Designing a nanobody against a Brachyspira sulfurtransferase

The surface this nanobody covered on the Brachyspira sulfurtransferase was built from helices and adjoining loops, with nonpolar, polar and charged side chains close together. All structures and outcomes described here were predicted by computation, and none was measured.

Target sequence: MLKSLNVQEAADLIKSGNDIKLLDVRSKMEVNMTGAIEGSILIDLNDPKAENLVNGLDKSEKYLLYCATGARSEALANYMDRNGFNEIYYLIYAGHSQLAMALAK

Starting nanobody: EVQLVESGGGVVQPGGSLRLSCAASGFTGRISIGYWYRQAAGIERELIASIIGDSLISYVDSVKGRFTISRDNSENTMYLQMNSLRAEDTGLYYCTAVIVDEDGDPGSEKKYWGQGTLVTVSS

Predicted structure:
Amino acid sequence: MLKSLNVQEAADLIKSGNDIKLLDVRSKMEVNMTGAIEGSILIDLNDPKAENLVNGLDKSEKYLLYCATGARSEALANYMDRNGFNEIYYLIYAGHSQLAMALAK
Amino acid sequence: EVQLVESGGGVVQPGGSLRLSCAASGFTGRISIGYWYRQAAGIERELIASIIGDSLISYVDSVKGRFTISRDNSENTMYLQMNSLRAEDTGLYYCTAVIVDEDGDPGSEKKYWGQGTLVTVSS
Repeated sequence: MLKSLNVQEAADLIKSGNDIKLLDVRSKMEVNMTGAIEGSILIDLNDPKAENLVNGLDKSEKYLLYCATGARSEALANYMDRNGFNEIYYLIYAGHSQLAMALAK
Repeated sequence: EVQLVESGGGVVQPGGSLRLSCAASGFTGRISIGYWYRQAAGIERELIASIIGDSLISYVDSVKGRFTISRDNSENTMYLQMNSLRAEDTGLYYCTAVIVDEDGDPGSEKKYWGQGTLVTVSS
């Protein structure tokens, strides 16, 4: 299952306690500047280790992907969906800053 | 200014091969995600291949086994090797890329499109 979420839907999913695994699909530089949402696994697509990290993820888990504007999250989410991942959500047309702000409310 | 320029299109017979190139310039760093789209006359543009990072590659079923996406990070160039071409492969081929400019502001992330290169498969 693959589904795009807006900011409110993503925040509600995180708050619901549904044991969602968070993937921050931003670069290390971006994360160093802002921090990541607590508990996020960093997947920097420009890092050569990114491919091994993605391929090592438990495909039966539930994932919520976010980046800066949604483009990287959408791409990786579609890749994961085509590669047997069970339940994938991604934040579209928004990113870390909007999601972090929504969670702080 | 970021630019993506496709080349390598042309006229080829069925069963033939072409290699498309997409040269990216106007930014600091690497392409994070590369795509190839195609558009046949009267049909919506379709995604046919993607490469995420260096090696997370996907194809649509209609091109799988015949087309190969690849990249050369030293030149910020993506390629589409097209083998065993068929008449239904005729169309305008676009590259796109998601780029995070290393010299840009935090969260600088944009998707860019090329202008397209025409591939005609005819006997």

Residues are numbered sequentially along each chain, without an antibody numbering scheme, and belong to the binder unless marked as the target's. Each mutant was made from, and compared with, the best design so far, called the parent.

1. The first mutant combined I33->L in CDR1 with S55->Q in CDR2. I33 had rested against target L45, R72 and A75, while S55 grazed target E51. The pair was predicted to weaken binding and was dropped. L33 lost target L45, and E109 lost its packing against target T69 and A71. Leucine's shape may have disturbed its neighbours, though its effect was not isolated.

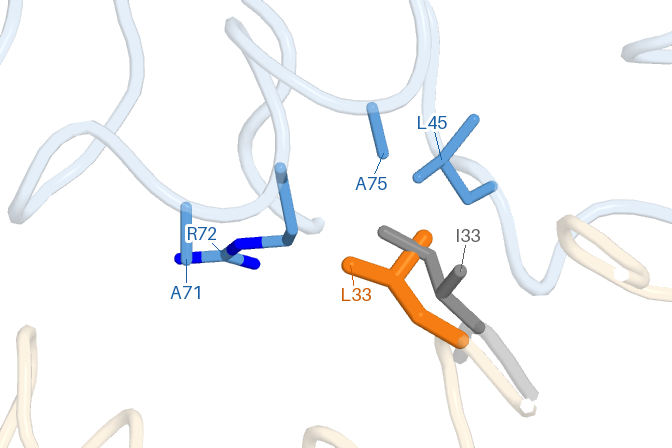
I33->L beside target L45, A71, R72 and A75, with the old side chain gray, the new one orange and target residues blue. In every panel, a dashed line is a polar contact in that particular model; the text goes by what most predictions agree on, which may be fewer bonds.

2. S32->Y changed a CDR1 residue that skimmed target L45 and N46, and V100->T a CDR3 residue lying against target R72. The modelled grip was looser, so the parent stayed. Y32 packed against target L45, N46 and R72, but T100 had no stable contact, and I33 and I52 lost some packing. Those nonpolar losses perhaps outweighed the gains.

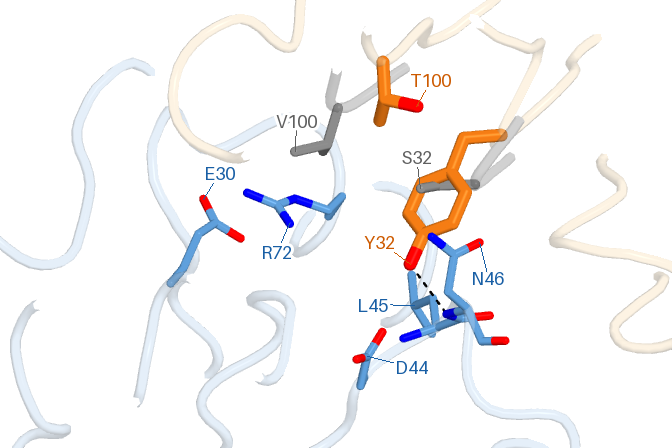
S32->Y and V100->T with target L45, N46 and R72.

3. R30->N, in CDR1, came with S55->R. R30 had hydrogen-bonded to the backbone of target N46, and S55 had brushed target E51. The computed outcome was no real change, and neither was kept. N30 scarcely reached target N46, while R55 leaned on target E51. Either the effects cancelled or both were small.

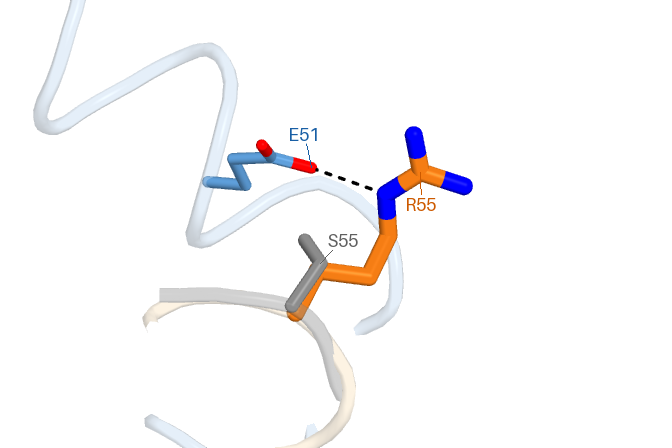
S55->R beside target E51.

4. I52->L and L56->K in CDR2 accompanied V98->Y in CDR3. I52 had touched target L45, A75 and Y79; L56, target E51 and Y79; and V98, target A71. In brief, the prediction was far worse, and the parent stood. No reliable pose emerged, so crowding or a poorly placed charge could only be suspected.

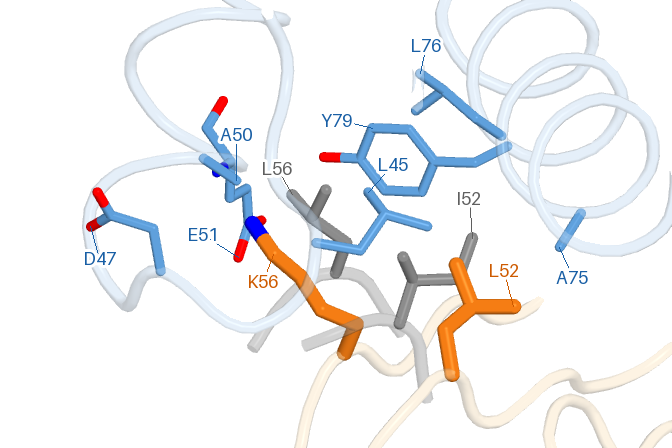
I52->L and L56->K with target L45, E51, A75 and Y79.

5. S55->T, near target E51, was paired with E109->H in CDR3. E109 had hydrogen-bonded to target T69 and R72 and formed a salt bridge with the latter. The modelled complex showed impaired binding, and both were discarded. The pose shifted, with T55 against target E51 and H109 against target G70, A71, I92 and Y93. Histidine probably could not replace the carboxylate's polar network.

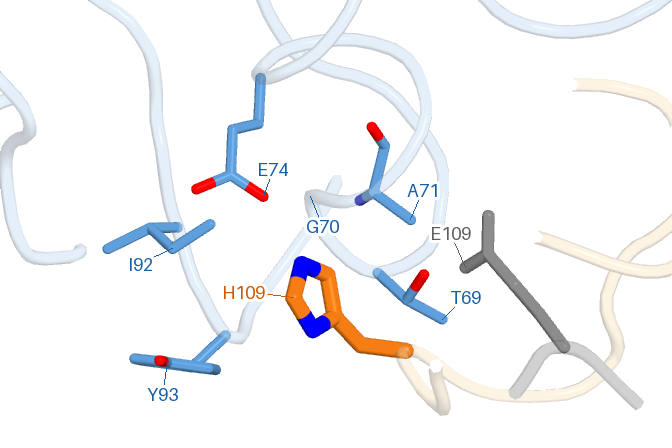
E109->H with target T69, G70, A71, I92 and Y93, the old binder overlaid on the new pose.

6. I52->V and L56->M replaced residues that together covered target L45, E51, A75 and Y79. With both, affinity was expected to rise greatly, and this mutant became the parent. V52 traded target Y79 for target L76, M56 spread across target A50, E51, V54, L76 and Y79, and S58 reached target R82. Flexible methionine beside a smaller valine plausibly filled this largely nonpolar patch more completely.

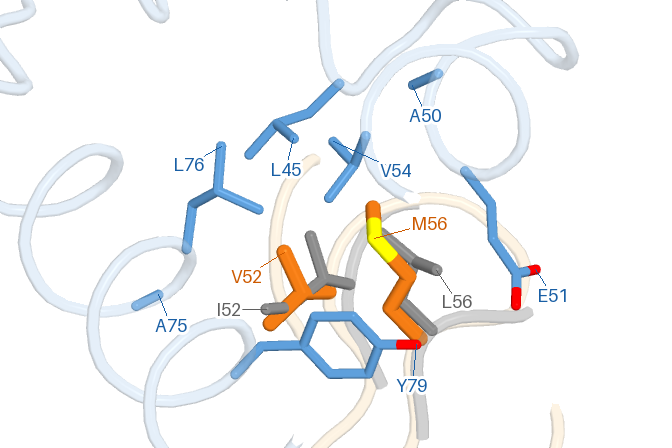
L56->M and I52->V with target L45, A50, E51, V54, A75, L76 and Y79.

7. M56->V altered the residue spanning that patch, and E102->L a CDR3 residue just reaching target M29. Together they weakened predicted binding severely and were not retained. The mutant could not be placed with confidence, but valine was probably too short to match methionine's reach.

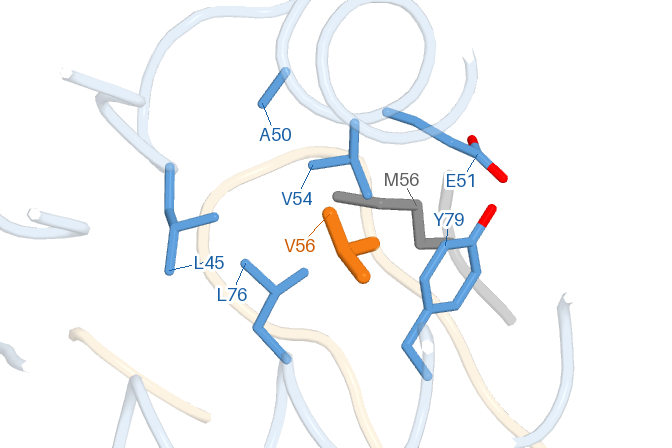
M56->V with target A50, E51, V54, L76 and Y79.

8. S32->D, D54->N and G107->D touched all three CDRs. In this parent, S32 hydrogen-bonded to target N46 and lay against target R72, while the other two made only glancing contacts. The mutant was predicted to grip more tightly and became the parent. D32 kept the hydrogen bond, packed against target L45 and formed a salt bridge with target R72, whereas N54 and D107 contributed little contact. The charge pair was the likeliest cause, although it was never tested alone.

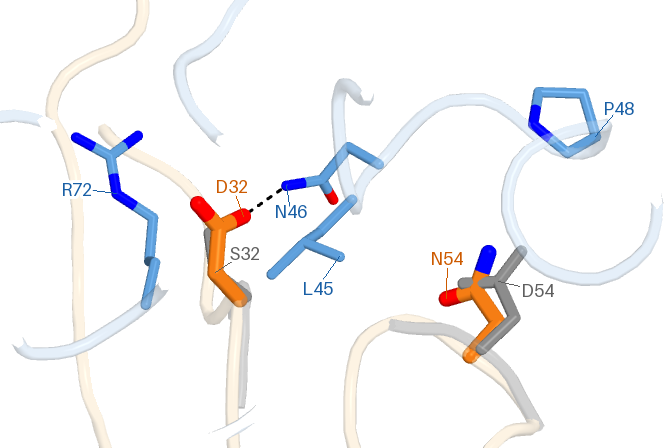
S32->D and D54->N with target L45, N46, P48 and R72.

9. I33->V removed one carbon from a side chain touching target L45, R72 and A75. The outcome was a predicted gain in binding, and V33 was carried forward. It touched only target A75, so added contact could not explain the gain. A compact, beta-branched residue may have left more room around target R72.

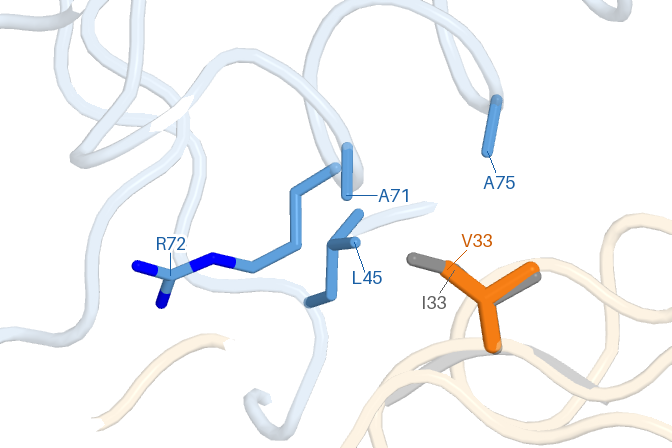
I33->V with target L45, A71, R72 and A75.

10. R30->N was tried alone. R30 now lay against target S27 and N46 and formed a salt bridge with target D44, but sat near the positive target R72. In a word, the prediction was neutral, and R30 stayed. N30 retained only target N46, while D32 gained a hydrogen bond to it. Lost attraction and relieved repulsion may have balanced.

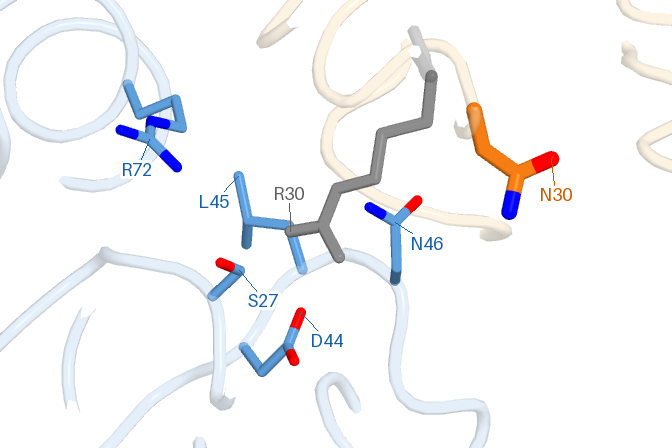
R30->N with target S27, D44, N46 and R72.

11. Y59->F in CDR2 came with V98->L. Y59 had made a backbone hydrogen bond to target R82, and V98 had rested on target A71. The computed complex showed badly impaired binding, so the parent remained. F59 kept the bond and L98 extended to target R72, but the salt bridges of R30 and D32 disappeared. Leucine may have crowded the target arginine, though loss of the tyrosine hydroxyl could also have mattered.

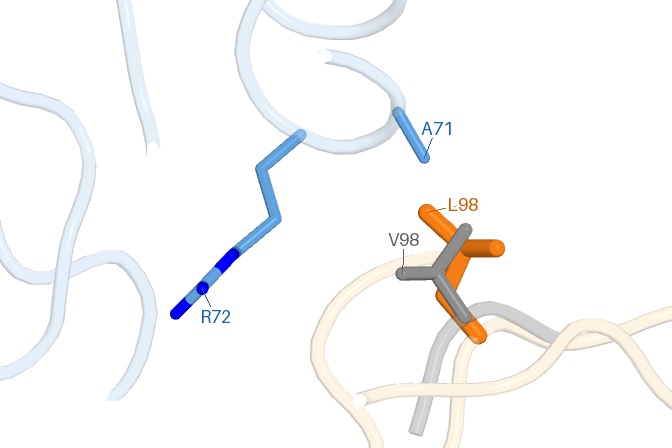
V98->L with target A71 and R72.

12. V52->E changed a residue nestled against target L45, A75 and L76, and E109->P the one bonded to target T69 and R72. Affinity was expected to fall steeply, and both were rejected. There was no trustworthy pose to inspect. Burying a charge is generally costly, and proline lacks glutamate's carboxylate, so either could have been responsible.

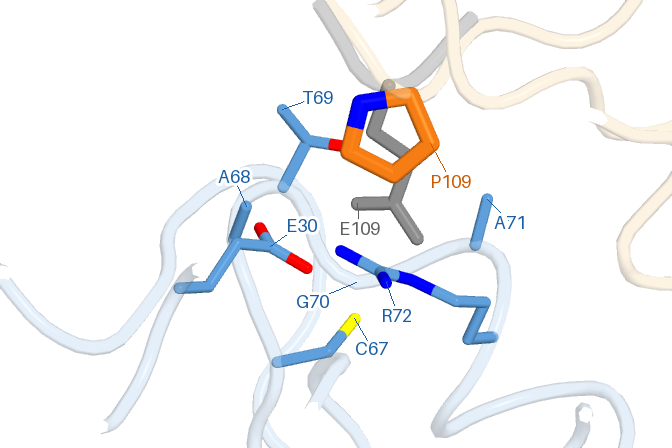
E109->P with target A68, T69, A71 and R72, the mutant overlaid on the parent's pose.

13. G104->K replaced a CDR3 glycine that skirted target M29, E30 and M33. It left predicted binding about as it was and was not adopted. K104 found no lasting partner, presumably facing solvent. R30 lost its salt bridge with target D44, again suggesting that this bridge was dispensable.

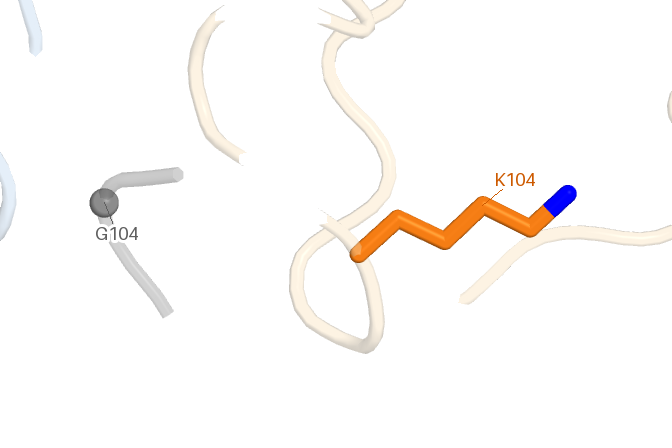
G104->K, the old binder overlaid on the new pose, with no target residue near enough to draw.

14. S55->H replaced a serine that by now hydrogen-bonded to target E51. The modelled grip was about as tight as the parent's, and serine stayed. H55 only grazed target E51, so the hydrogen bond probably contributed little, as is common where water competes.

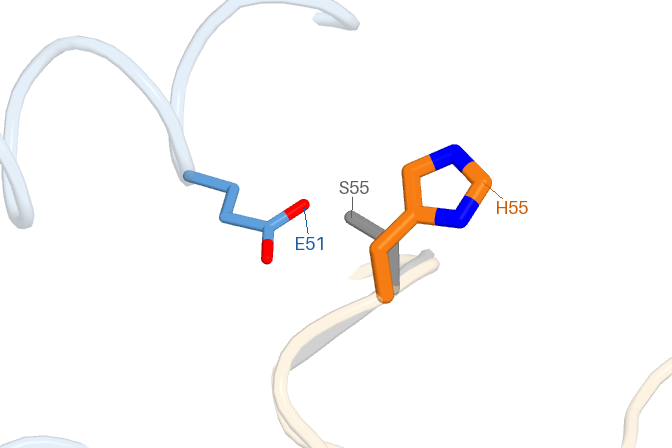
S55->H beside target E51.

15. D32->Y, V33->I and M56->L were made together. D32 had paired with target R72, V33 had touched target A75, and M56 had covered the patch around target V54. The predicted outcome was a large loss of binding, and the parent held. Y32 packed more widely but formed no salt bridge, I33 reached target R72, and L56 missed target A50 and L76. Undoing parts of several earlier gains probably compounded the cost.

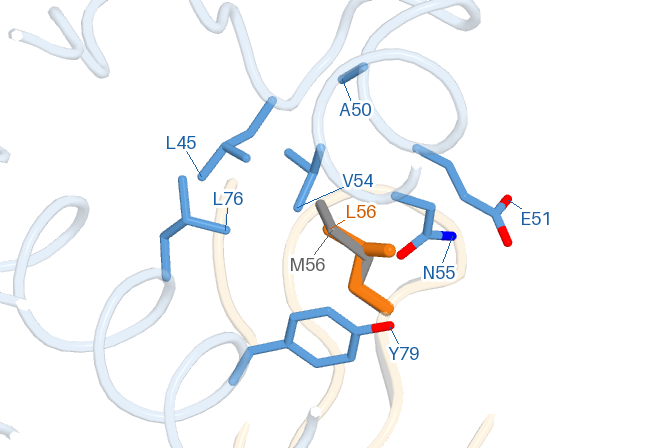
M56->L with target A50, E51, V54, L76 and Y79.

16. G53->A in CDR2 and D105->R in CDR3 changed residues in faint contact with target L45 and E30, respectively. Put simply, the prediction was much worse, and neither was kept. Each new side chain packed against that same partner, but the pose moved. The contacts did not explain the loss, though either addition may have displaced the binder.

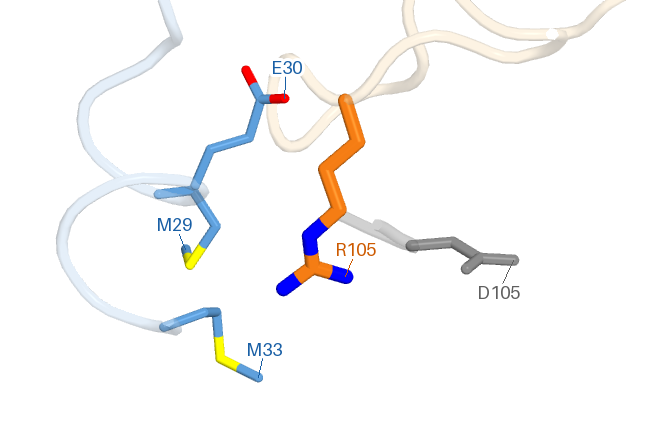
D105->R with target M29, E30 and M33, the old binder overlaid on the new pose.

17. D32->E, V33->L and S55->H enlarged residues that had met target R72, A75 and E51, respectively. The modelled complex showed greatly impaired binding, and the parent was retained. E32 kept the salt bridge but approached the negative target D44, and L33 spread onto target A71 and R72. Since S55->H alone was neutral, repulsion at 32 or crowding at 33 seemed likelier causes.

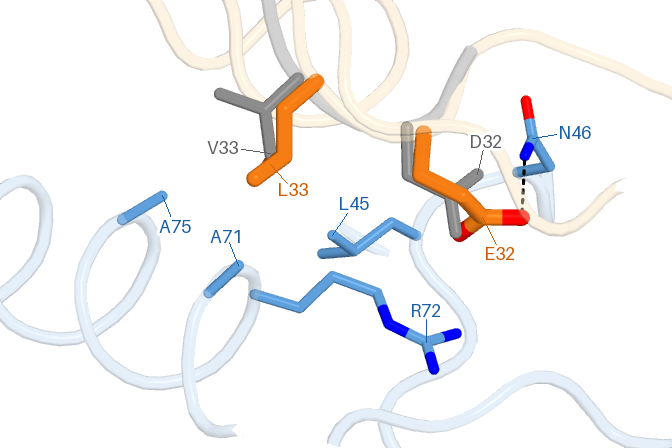
D32->E and V33->L with target N46, A71, R72 and A75.

18. V33->I, facing target A75, was combined with G104->K, near target M29, E30 and M33. With both, affinity was predicted to fall, and the parent stayed. I33 regained target L45 and R72. Because G104->K alone was neutral, the larger isoleucine was the probable cause, despite its extra contacts.

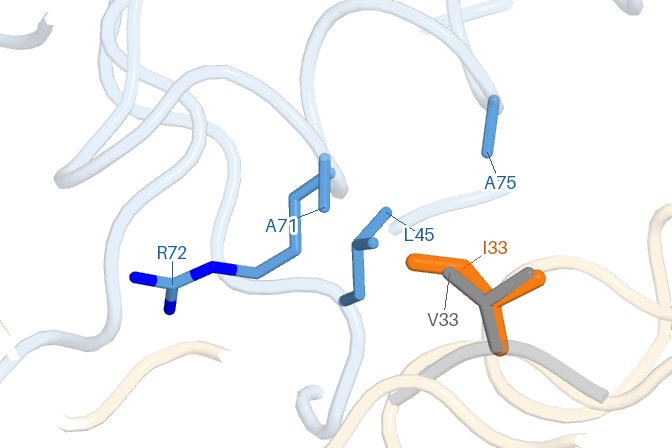
V33->I with target L45, A71, R72 and A75.

The best design was mutant 9, carrying S32->D, I33->V, I52->V, D54->N, L56->M and G107->D. It was predicted to bind far better than the starting nanobody, and its interface was modelled with confidence.

Final nanobody: EVQLVESGGGVVQPGGSLRLSCAASGFTGRIDVGYWYRQAAGIERELIASIVGNSMISYVDSVKGRFTISRDNSENTMYLQMNSLRAEDTGLYYCTAVIVDEDGDPDSEKKYWGQGTLVTVSS

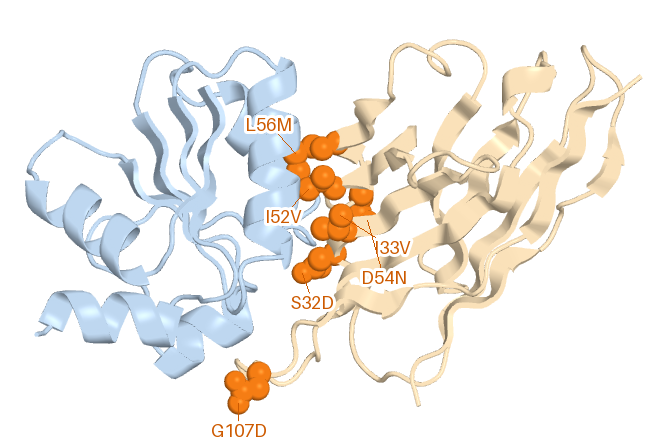
The final complex, with the target pale blue, the binder pale orange and side chains that differ from the start as orange spheres.

The predictions favored a binder that met target R72 with acidic side chains: a short aspartate at 32, and a glutamate at 109 that also hydrogen-bonded to target T69. For the patch around target L45, V54, L76 and Y79, they favored nonpolar residues, a compact valine at 52 with a long methionine at 56. Valine at 33 was the best isolated preference, while support for valines at 98 and 100 came only from combined substitutions. Positions 30, 55 and 104 tolerated the single substitutions tried. The predictions argued against extra bulk at 33 and, less separably, against bulk at 32 or 98, charge at 52 or 56, a shorter residue at 56, enlarging 53 and 105 together, and giving up the carboxylate at 109.